# Mutating a minibinder against a mycothiol-dependent maleylpyruvate isomerase domain

An arginine stood on one of the target's helices, just beyond a patch of leucine, isoleucine and valine side chains, with acidic residues nearby. The target was a mycothiol-dependent maleylpyruvate isomerase metal-binding domain-containing protein from Actinomycetota, possibly one domain of it, and the binder was a 94-residue minibinder. All structures and binding effects described here were computed, not measured.

Target sequence: MDAYAELIAVAAGGRFRAPDGDGWTAEQIVAHVARNHEELITVTEAVLAGDEVRYDNRDSIDVRELNRYAASYGGLRGLADRVAETVTVLRDLASRLAERGNTLVPVRIQDGDDVLVDQPLPWGKLLELEEEVDVPRRLEQLEALRSG

Starting binder sequence: MKVIEIEFTRGIRLKIEIGDDHIELLLSNSNGKTVKSEVKSELKDEPEINIVMFKLYYEIQRIARKNGISDREIRKEYKSMRDEILEAFEEVRR

The arginine was target R137. In the starting model, the binder's first helix lay across the neighboring patch, with I51 against target L121, K125 and L129, and F54 against target I109, V117, L129 and V133. Further along, binder Y57 hydrogen-bonded to target D111, Y58 to R137, and Q61 to both. From the binder's second helix, R72 formed a salt bridge with target D22, while R75 and K79 paired with target D114.

A script chose the mutations, and each step was built on, and compared with, the best design so far.

## Step 1: E42P

According to the prediction, the E42P variant bound the target no differently from the starting design. Binder position 42 lay in a loop and made no lasting contact as either glutamate or proline, which probably explained why it tolerated the loss of charge and a stiffer backbone.

Elsewhere, binder E46 gained a salt bridge with target K125, binder E48 reached target Q119 and L121, and binder F54 left target V117. These shifts brought no net benefit, and the starting design was kept.

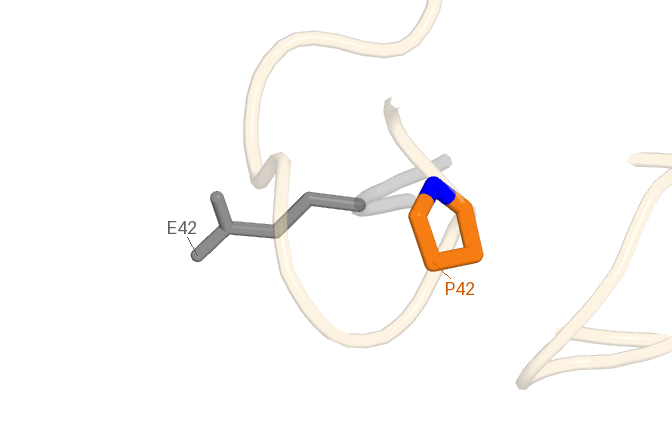
Close-up of E42P with the old binder laid onto the new pose, the old side chain gray and the new one orange; target residues, blue in close-ups, are too distant to be drawn here. Only one of the repeated predictions is pictured each time, with dashes for its possible hydrogen bonds; the text goes by what most predictions agree on, which may be fewer bonds.

## Step 2: P47S

The P47S variant showed essentially unchanged predicted binding. In the loop before the binder's first helix, proline had only grazed target P120, L121 and P122, and serine did the same. Neither the rigid ring nor the small hydroxyl group appeared to matter at this distance, so P47 stayed.

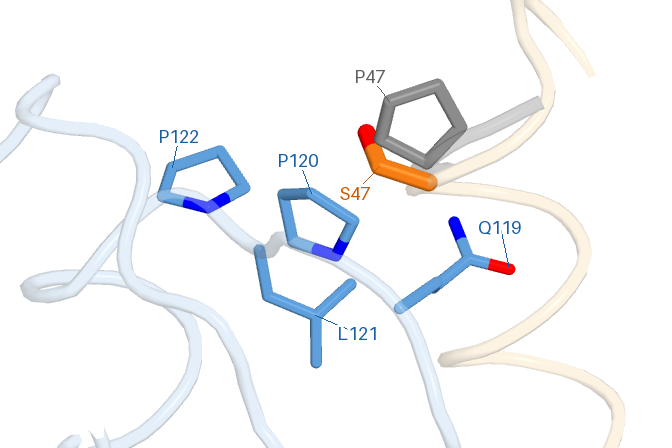
Close-up of P47S with target Q119, P120, L121 and P122.

## Step 3: E48Y

With E48Y, predicted binding improved. Glutamate at this binder loop position had made only glancing contact with target K125. Tyrosine instead settled against L104, L121 and P122 on the target's strands.

An aromatic ring can cover leucine and proline side chains without the cost of stripping water from a carboxylate. The gain therefore probably came from extending the hydrophobic interface. E48Y was carried forward.

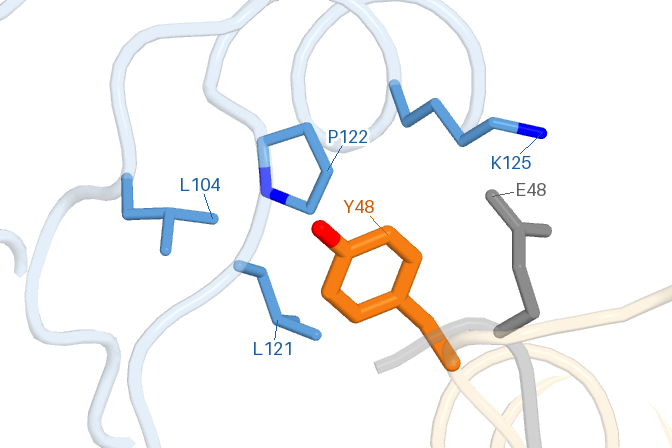
Close-up of E48Y with target L104, L121, P122 and K125.

## Step 4: E46S

Following E46S, the binder was predicted to bind more weakly than the best design so far. E46, in the same binder loop, had been just within reach of target K125, whereas serine made no persistent contact. Binder Y58 gained a contact with target L116, but the design still fell behind.

Even a loose attraction between glutamate and lysine may have helped, and serine had neither the charge nor the length to supply it. E46 was retained.

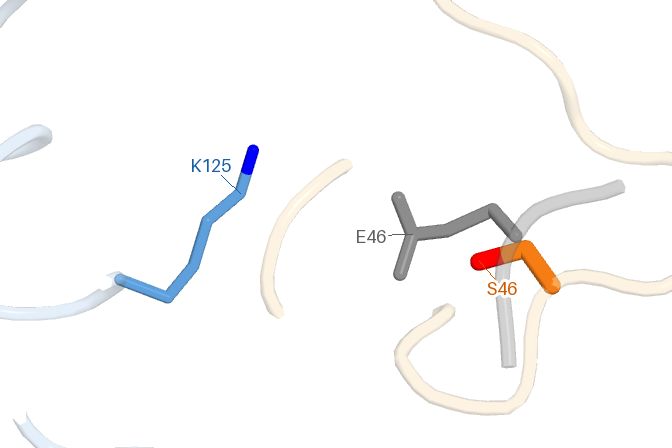
Close-up of E46S with target K125.

## Step 5: N50A

According to the prediction, the N50A variant bound better than the best design so far. Near the start of the binder's first helix, asparagine had rested against target Q119 and hydrogen-bonded to it. Alanine kept the contact without the hydrogen bond. Binder F54 gained contact with target V133 and binder Y58 with target L116, while binder R75 lost a salt bridge to target D111.

An exposed hydrogen bond competes with water and is often worth little. A small nonpolar side chain may have let the helix sit more snugly, and alanine also favors helical structure. N50A joined E48Y.

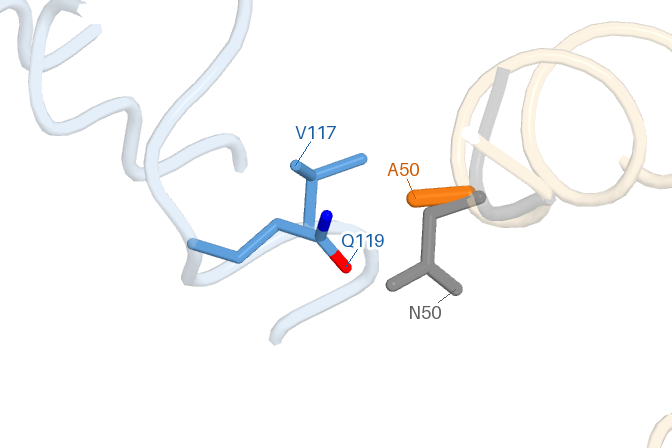
Close-up of N50A with target V117 and Q119.

## Step 6: F54Y and K55R

The variant carrying F54Y and K55R showed about the same predicted binding as the best design so far. Both positions lay in the binder's first helix. Tyrosine met target I109, V117, L129 and V133, just as phenylalanine had. Arginine kept the lysine's contact with target L129 and added a salt bridge to target E132.

Meanwhile, binder Y48 lost its hold on target L104, L121 and P122. Gains and losses may have cancelled, though the paired mutations could not establish that. Neither was kept.

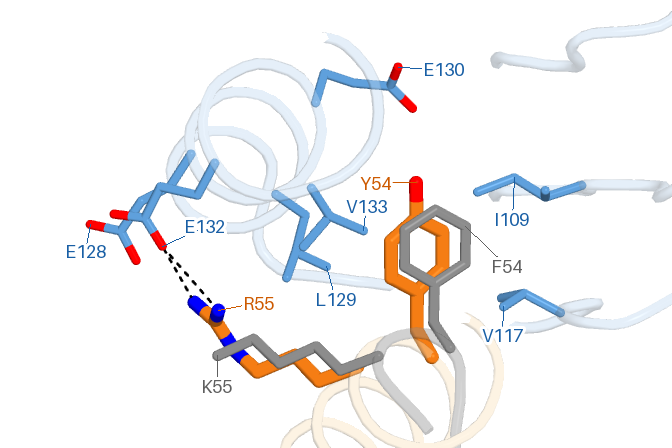
Close-up of F54Y and K55R with target I109, V117, E128, L129, E130, E132 and V133.

## Step 7: K55R

With K55R alone, predicted binding was largely unaffected. Lysine had leaned on target L129; arginine also reached V133 and again paired with E132. Binder I51, however, lost contact with target L121.

The new salt bridge had now appeared twice without a benefit, suggesting that it added little. The similar result in step 6 also implied that F54Y had been roughly neutral there. K55 stayed.

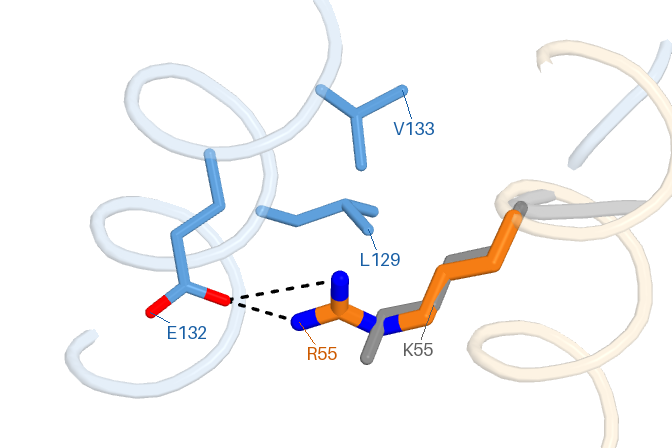
Close-up of K55R with target L129, E132 and V133.

## Step 8: Y48N and I51S

Following Y48N and I51S, the binder was predicted to bind far more weakly. Binder Y48 had covered target L104, L121 and P122, and I51, in the first helix, had lain against target L121, K125 and L129. The variant could not be placed reliably on the target, so its contacts were uncertain.

Replacing both with smaller polar residues probably removed much of the hydrophobic cover around target L121. The loss could not be divided between the mutations, and both were discarded.

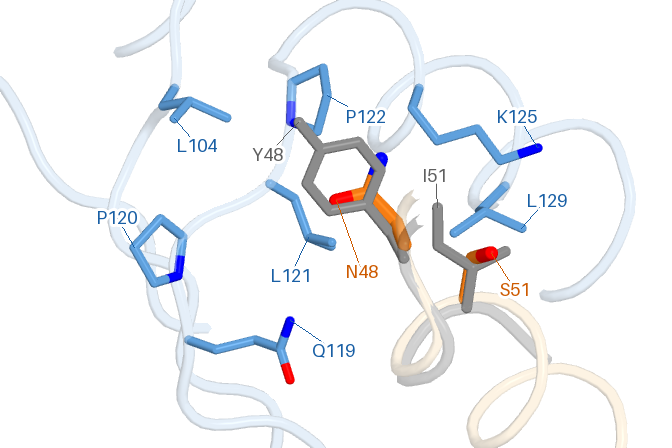
Close-up of Y48N and I51S with target L104, Q119, P120, L121, P122, K125 and L129.

## Step 9: Y48W

According to the prediction, the Y48W variant bound about as well as the best design so far. From the binder loop, tryptophan covered target L104, L121 and P122 as tyrosine had, and extended to K125. Either aromatic ring seemed sufficient for this surface, with no evident reward for extra size. Y48 remained.

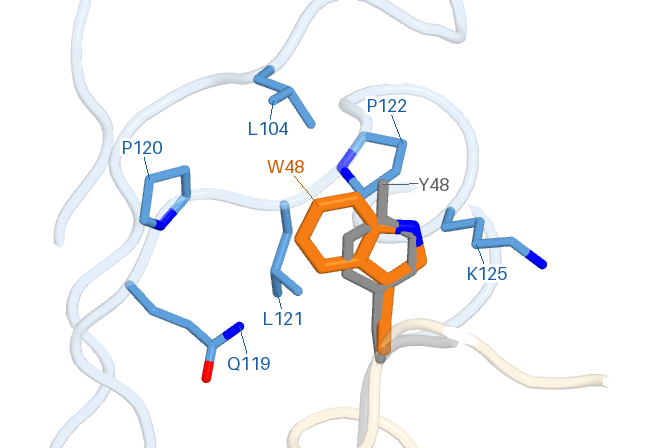
Close-up of Y48W with target L104, Q119, P120, L121, P122 and K125.

## Step 10: A50P and Y58R

The variant carrying A50P and Y58R showed reduced predicted binding. In the binder's first helix, proline touched target Q119 as alanine had. Y58 had lain against target L116, V133 and R137 and hydrogen-bonded to R137. Arginine lost the L116 contact and the hydrogen bond, and although it paired with target D134, it brought positive charge close to target R137 and R138. Binder F54 shifted from target V117 to L116.

Charge repulsion was one plausible cause, and disturbance of the helix by proline was another. Neither mutation was tested alone, and neither was kept.

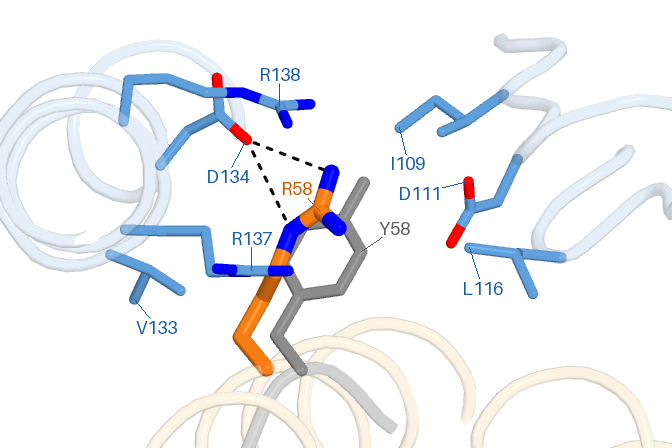
Close-up of Y58R with target I109, D111, L116, V133, D134, R137 and R138.

## Step 11: E46D

With E46D, predicted binding suffered. Aspartate preserved the negative charge in the binder loop but lost the glutamate's faint contact with target K125. Together with E46S, this suggested that reach mattered and that charge alone was not enough. The original contact was so light, however, that an effect on loop shape was also possible. E46 stayed.

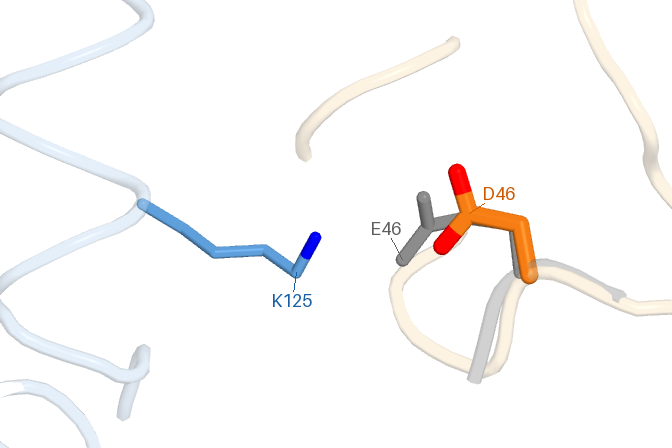
Close-up of E46D with target K125.

## Step 12: Y58N and K66R

Following Y58N and K66R, the binder was predicted to bind more strongly. Both lay in its first helix. Asparagine kept the tyrosine's contact with target V133 and its hydrogen bond to R137, but gave up the packing against L116 and R137. At position 66, lysine had scarcely reached target E140, whereas arginine formed a salt bridge with it.

Binder F54 picked up target L116. Binder Q61 traded its hydrogen bonds to target D111 and R137 for packing against R137, and binder R65 was no longer close to that like charge. A compact neutral side chain at 58, the new salt bridge, or both could have helped. Both mutations were carried forward.

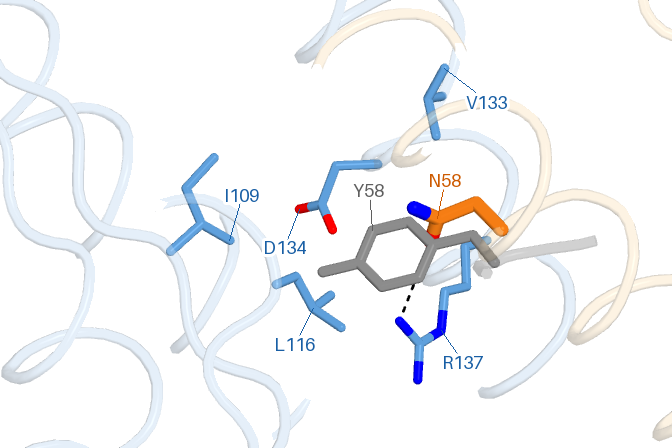
Close-up of Y58N with target I109, L116, V133, D134 and R137.

## Step 13: F54Y and R72T

According to the prediction, the variant with F54Y and R72T bound no differently from the best design so far. Tyrosine matched phenylalanine's contacts with target I109, L116, V117, L129 and V133. In the binder's second helix, threonine lost the arginine's salt bridge to D22 in a target loop. That pairing appeared dispensable, unless F54Y had masked its loss. Neither mutation was adopted.

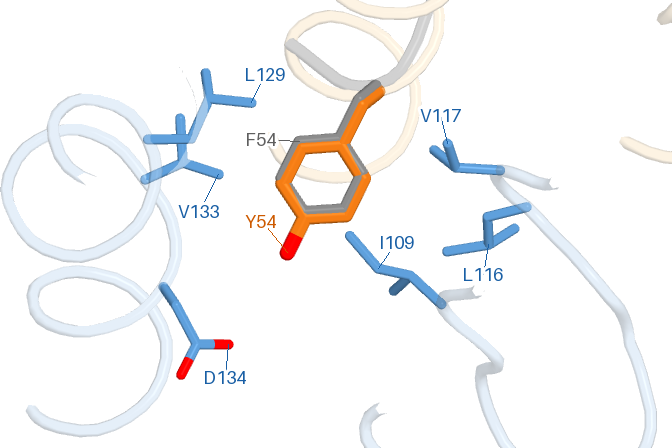
Close-up of F54Y with target I109, L116, V117, L129, V133 and D134.

## Step 14: F54Y and R66S

The variant carrying F54Y and R66S showed essentially unchanged predicted binding. Tyrosine again occupied the same hydrophobic patch as binder F54, while serine at 66 lost the salt bridge to target E140 and found no other partner.

This hinted that Y58N had contributed more than K66R in step 12, although the accompanying F54Y left that unproven. F54 and R66 stayed.

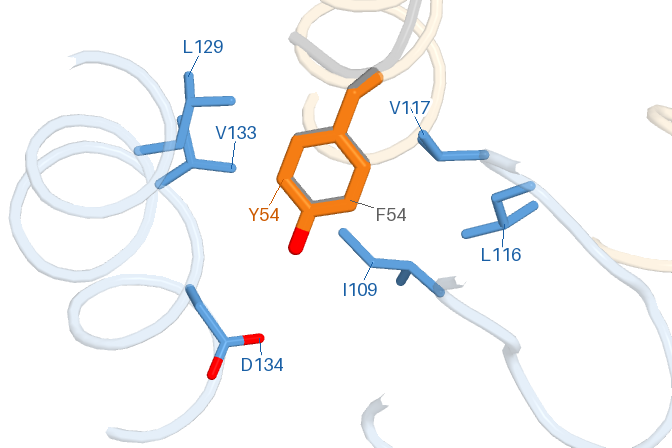
Close-up of F54Y with target I109, L116, V117, L129, V133 and D134.

## Step 15: A50N and R75K

With A50N and R75K, predicted binding fell sharply. Restoring asparagine at binder position 50 brought back the hydrogen bond to target Q119. In the binder's second helix, lysine still lay against target D111, as arginine had, but its salt bridge went to D111 instead of D114.

Step 5 suggested that asparagine accounted for some of the loss. Arginine's broader charged group may also have suited the aspartates better, but these modest contact changes did not explain so large a drop. Both mutations were discarded.

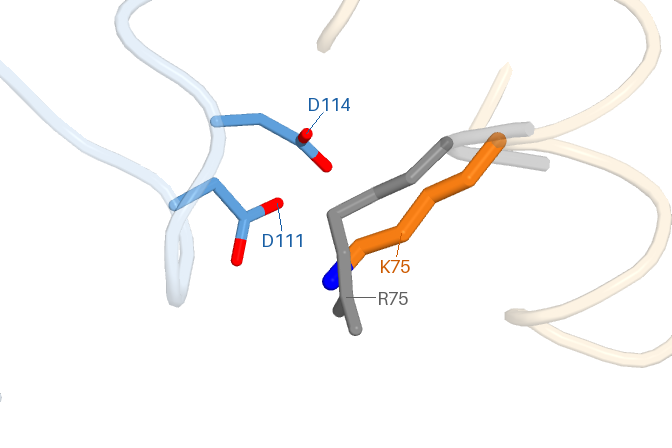
Close-up of R75K with target D111 and D114.

## Step 16: A50V and R65Q

Following A50V and R65Q, the binder was predicted to bind more strongly. Valine kept the alanine's contact with target Q119 and also reached V117. Further along the binder's first helix, arginine had rested against target Q141, while glutamine only brushed R137 and Q141. Binder N58 gained packing against target R137, and binder Y48 lost target L104.

Valine plausibly added hydrophobic contact, and glutamine removed a positive charge from the neighborhood of target R137 and R138. Their contributions were not separated, and both were kept.

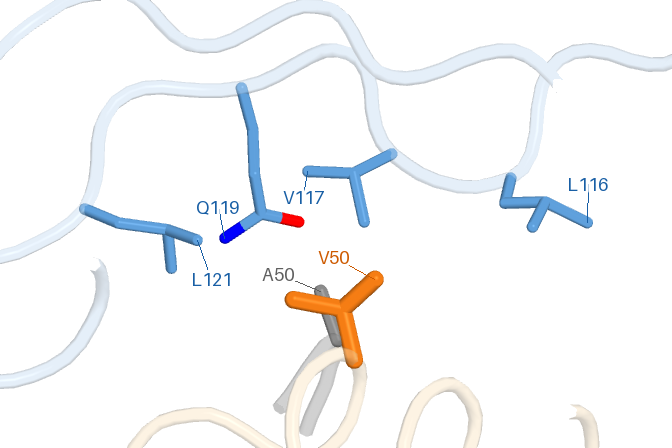
Close-up of A50V with target L116, V117, Q119 and L121.

## The final design

The step 16 design was the best overall, carrying E48Y, N50V, Y58N, R65Q and K66R. It was predicted to bind far better than the starting design, with a confidently modelled interface in which binder E46 formed a salt bridge to target K125, and binder R62 and R66 both paired with target E140.

Final binder sequence: MKVIEIEFTRGIRLKIEIGDDHIELLLSNSNGKTVKSEVKSELKDEPYIVIVMFKLYNEIQRIAQRNGISDREIRKEYKSMRDEILEAFEEVRR

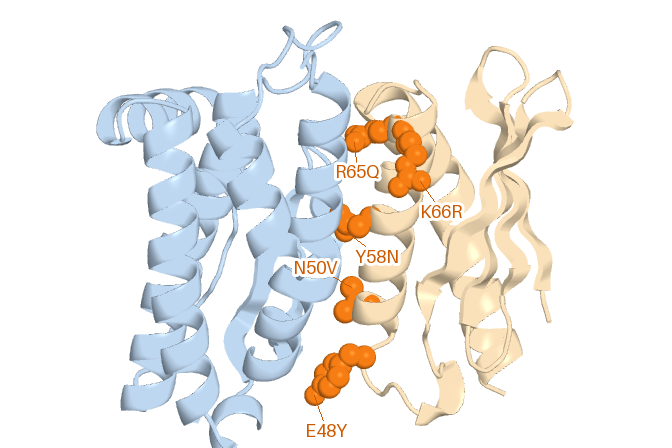
The final complex, with the target pale blue, the binder pale orange and the side chains that differ from the start shown as orange spheres.

## What this target wants from a binder

The predictions favored hydrophobic cover from target L121 across to V133. On the binder, that meant tyrosine or tryptophan at 48, isoleucine at 51 and an aromatic ring at 54, where tyrosine offered no evident advantage over phenylalanine. Position 50 did best with alanine or valine, even at the cost of a hydrogen bond to target Q119.

Around this core, the predictions favored glutamate at binder position 46, long enough to reach target K125, and neutral polar residues at 58 and 65 near target R137, though the latter changes came only in paired mutations. Binder Y57, Q61, R75 and K79 engaged target D111 and D114; R75 appeared worth keeping, and the others were never varied. Salt bridges from binder positions 55, 66 and 72 seemed to add little.

The changes to avoid, by these predictions, were shortening binder E46, making 48 and 51 small and polar together, combining proline at 50 with arginine at 58, and combining asparagine at 50 with lysine at 75.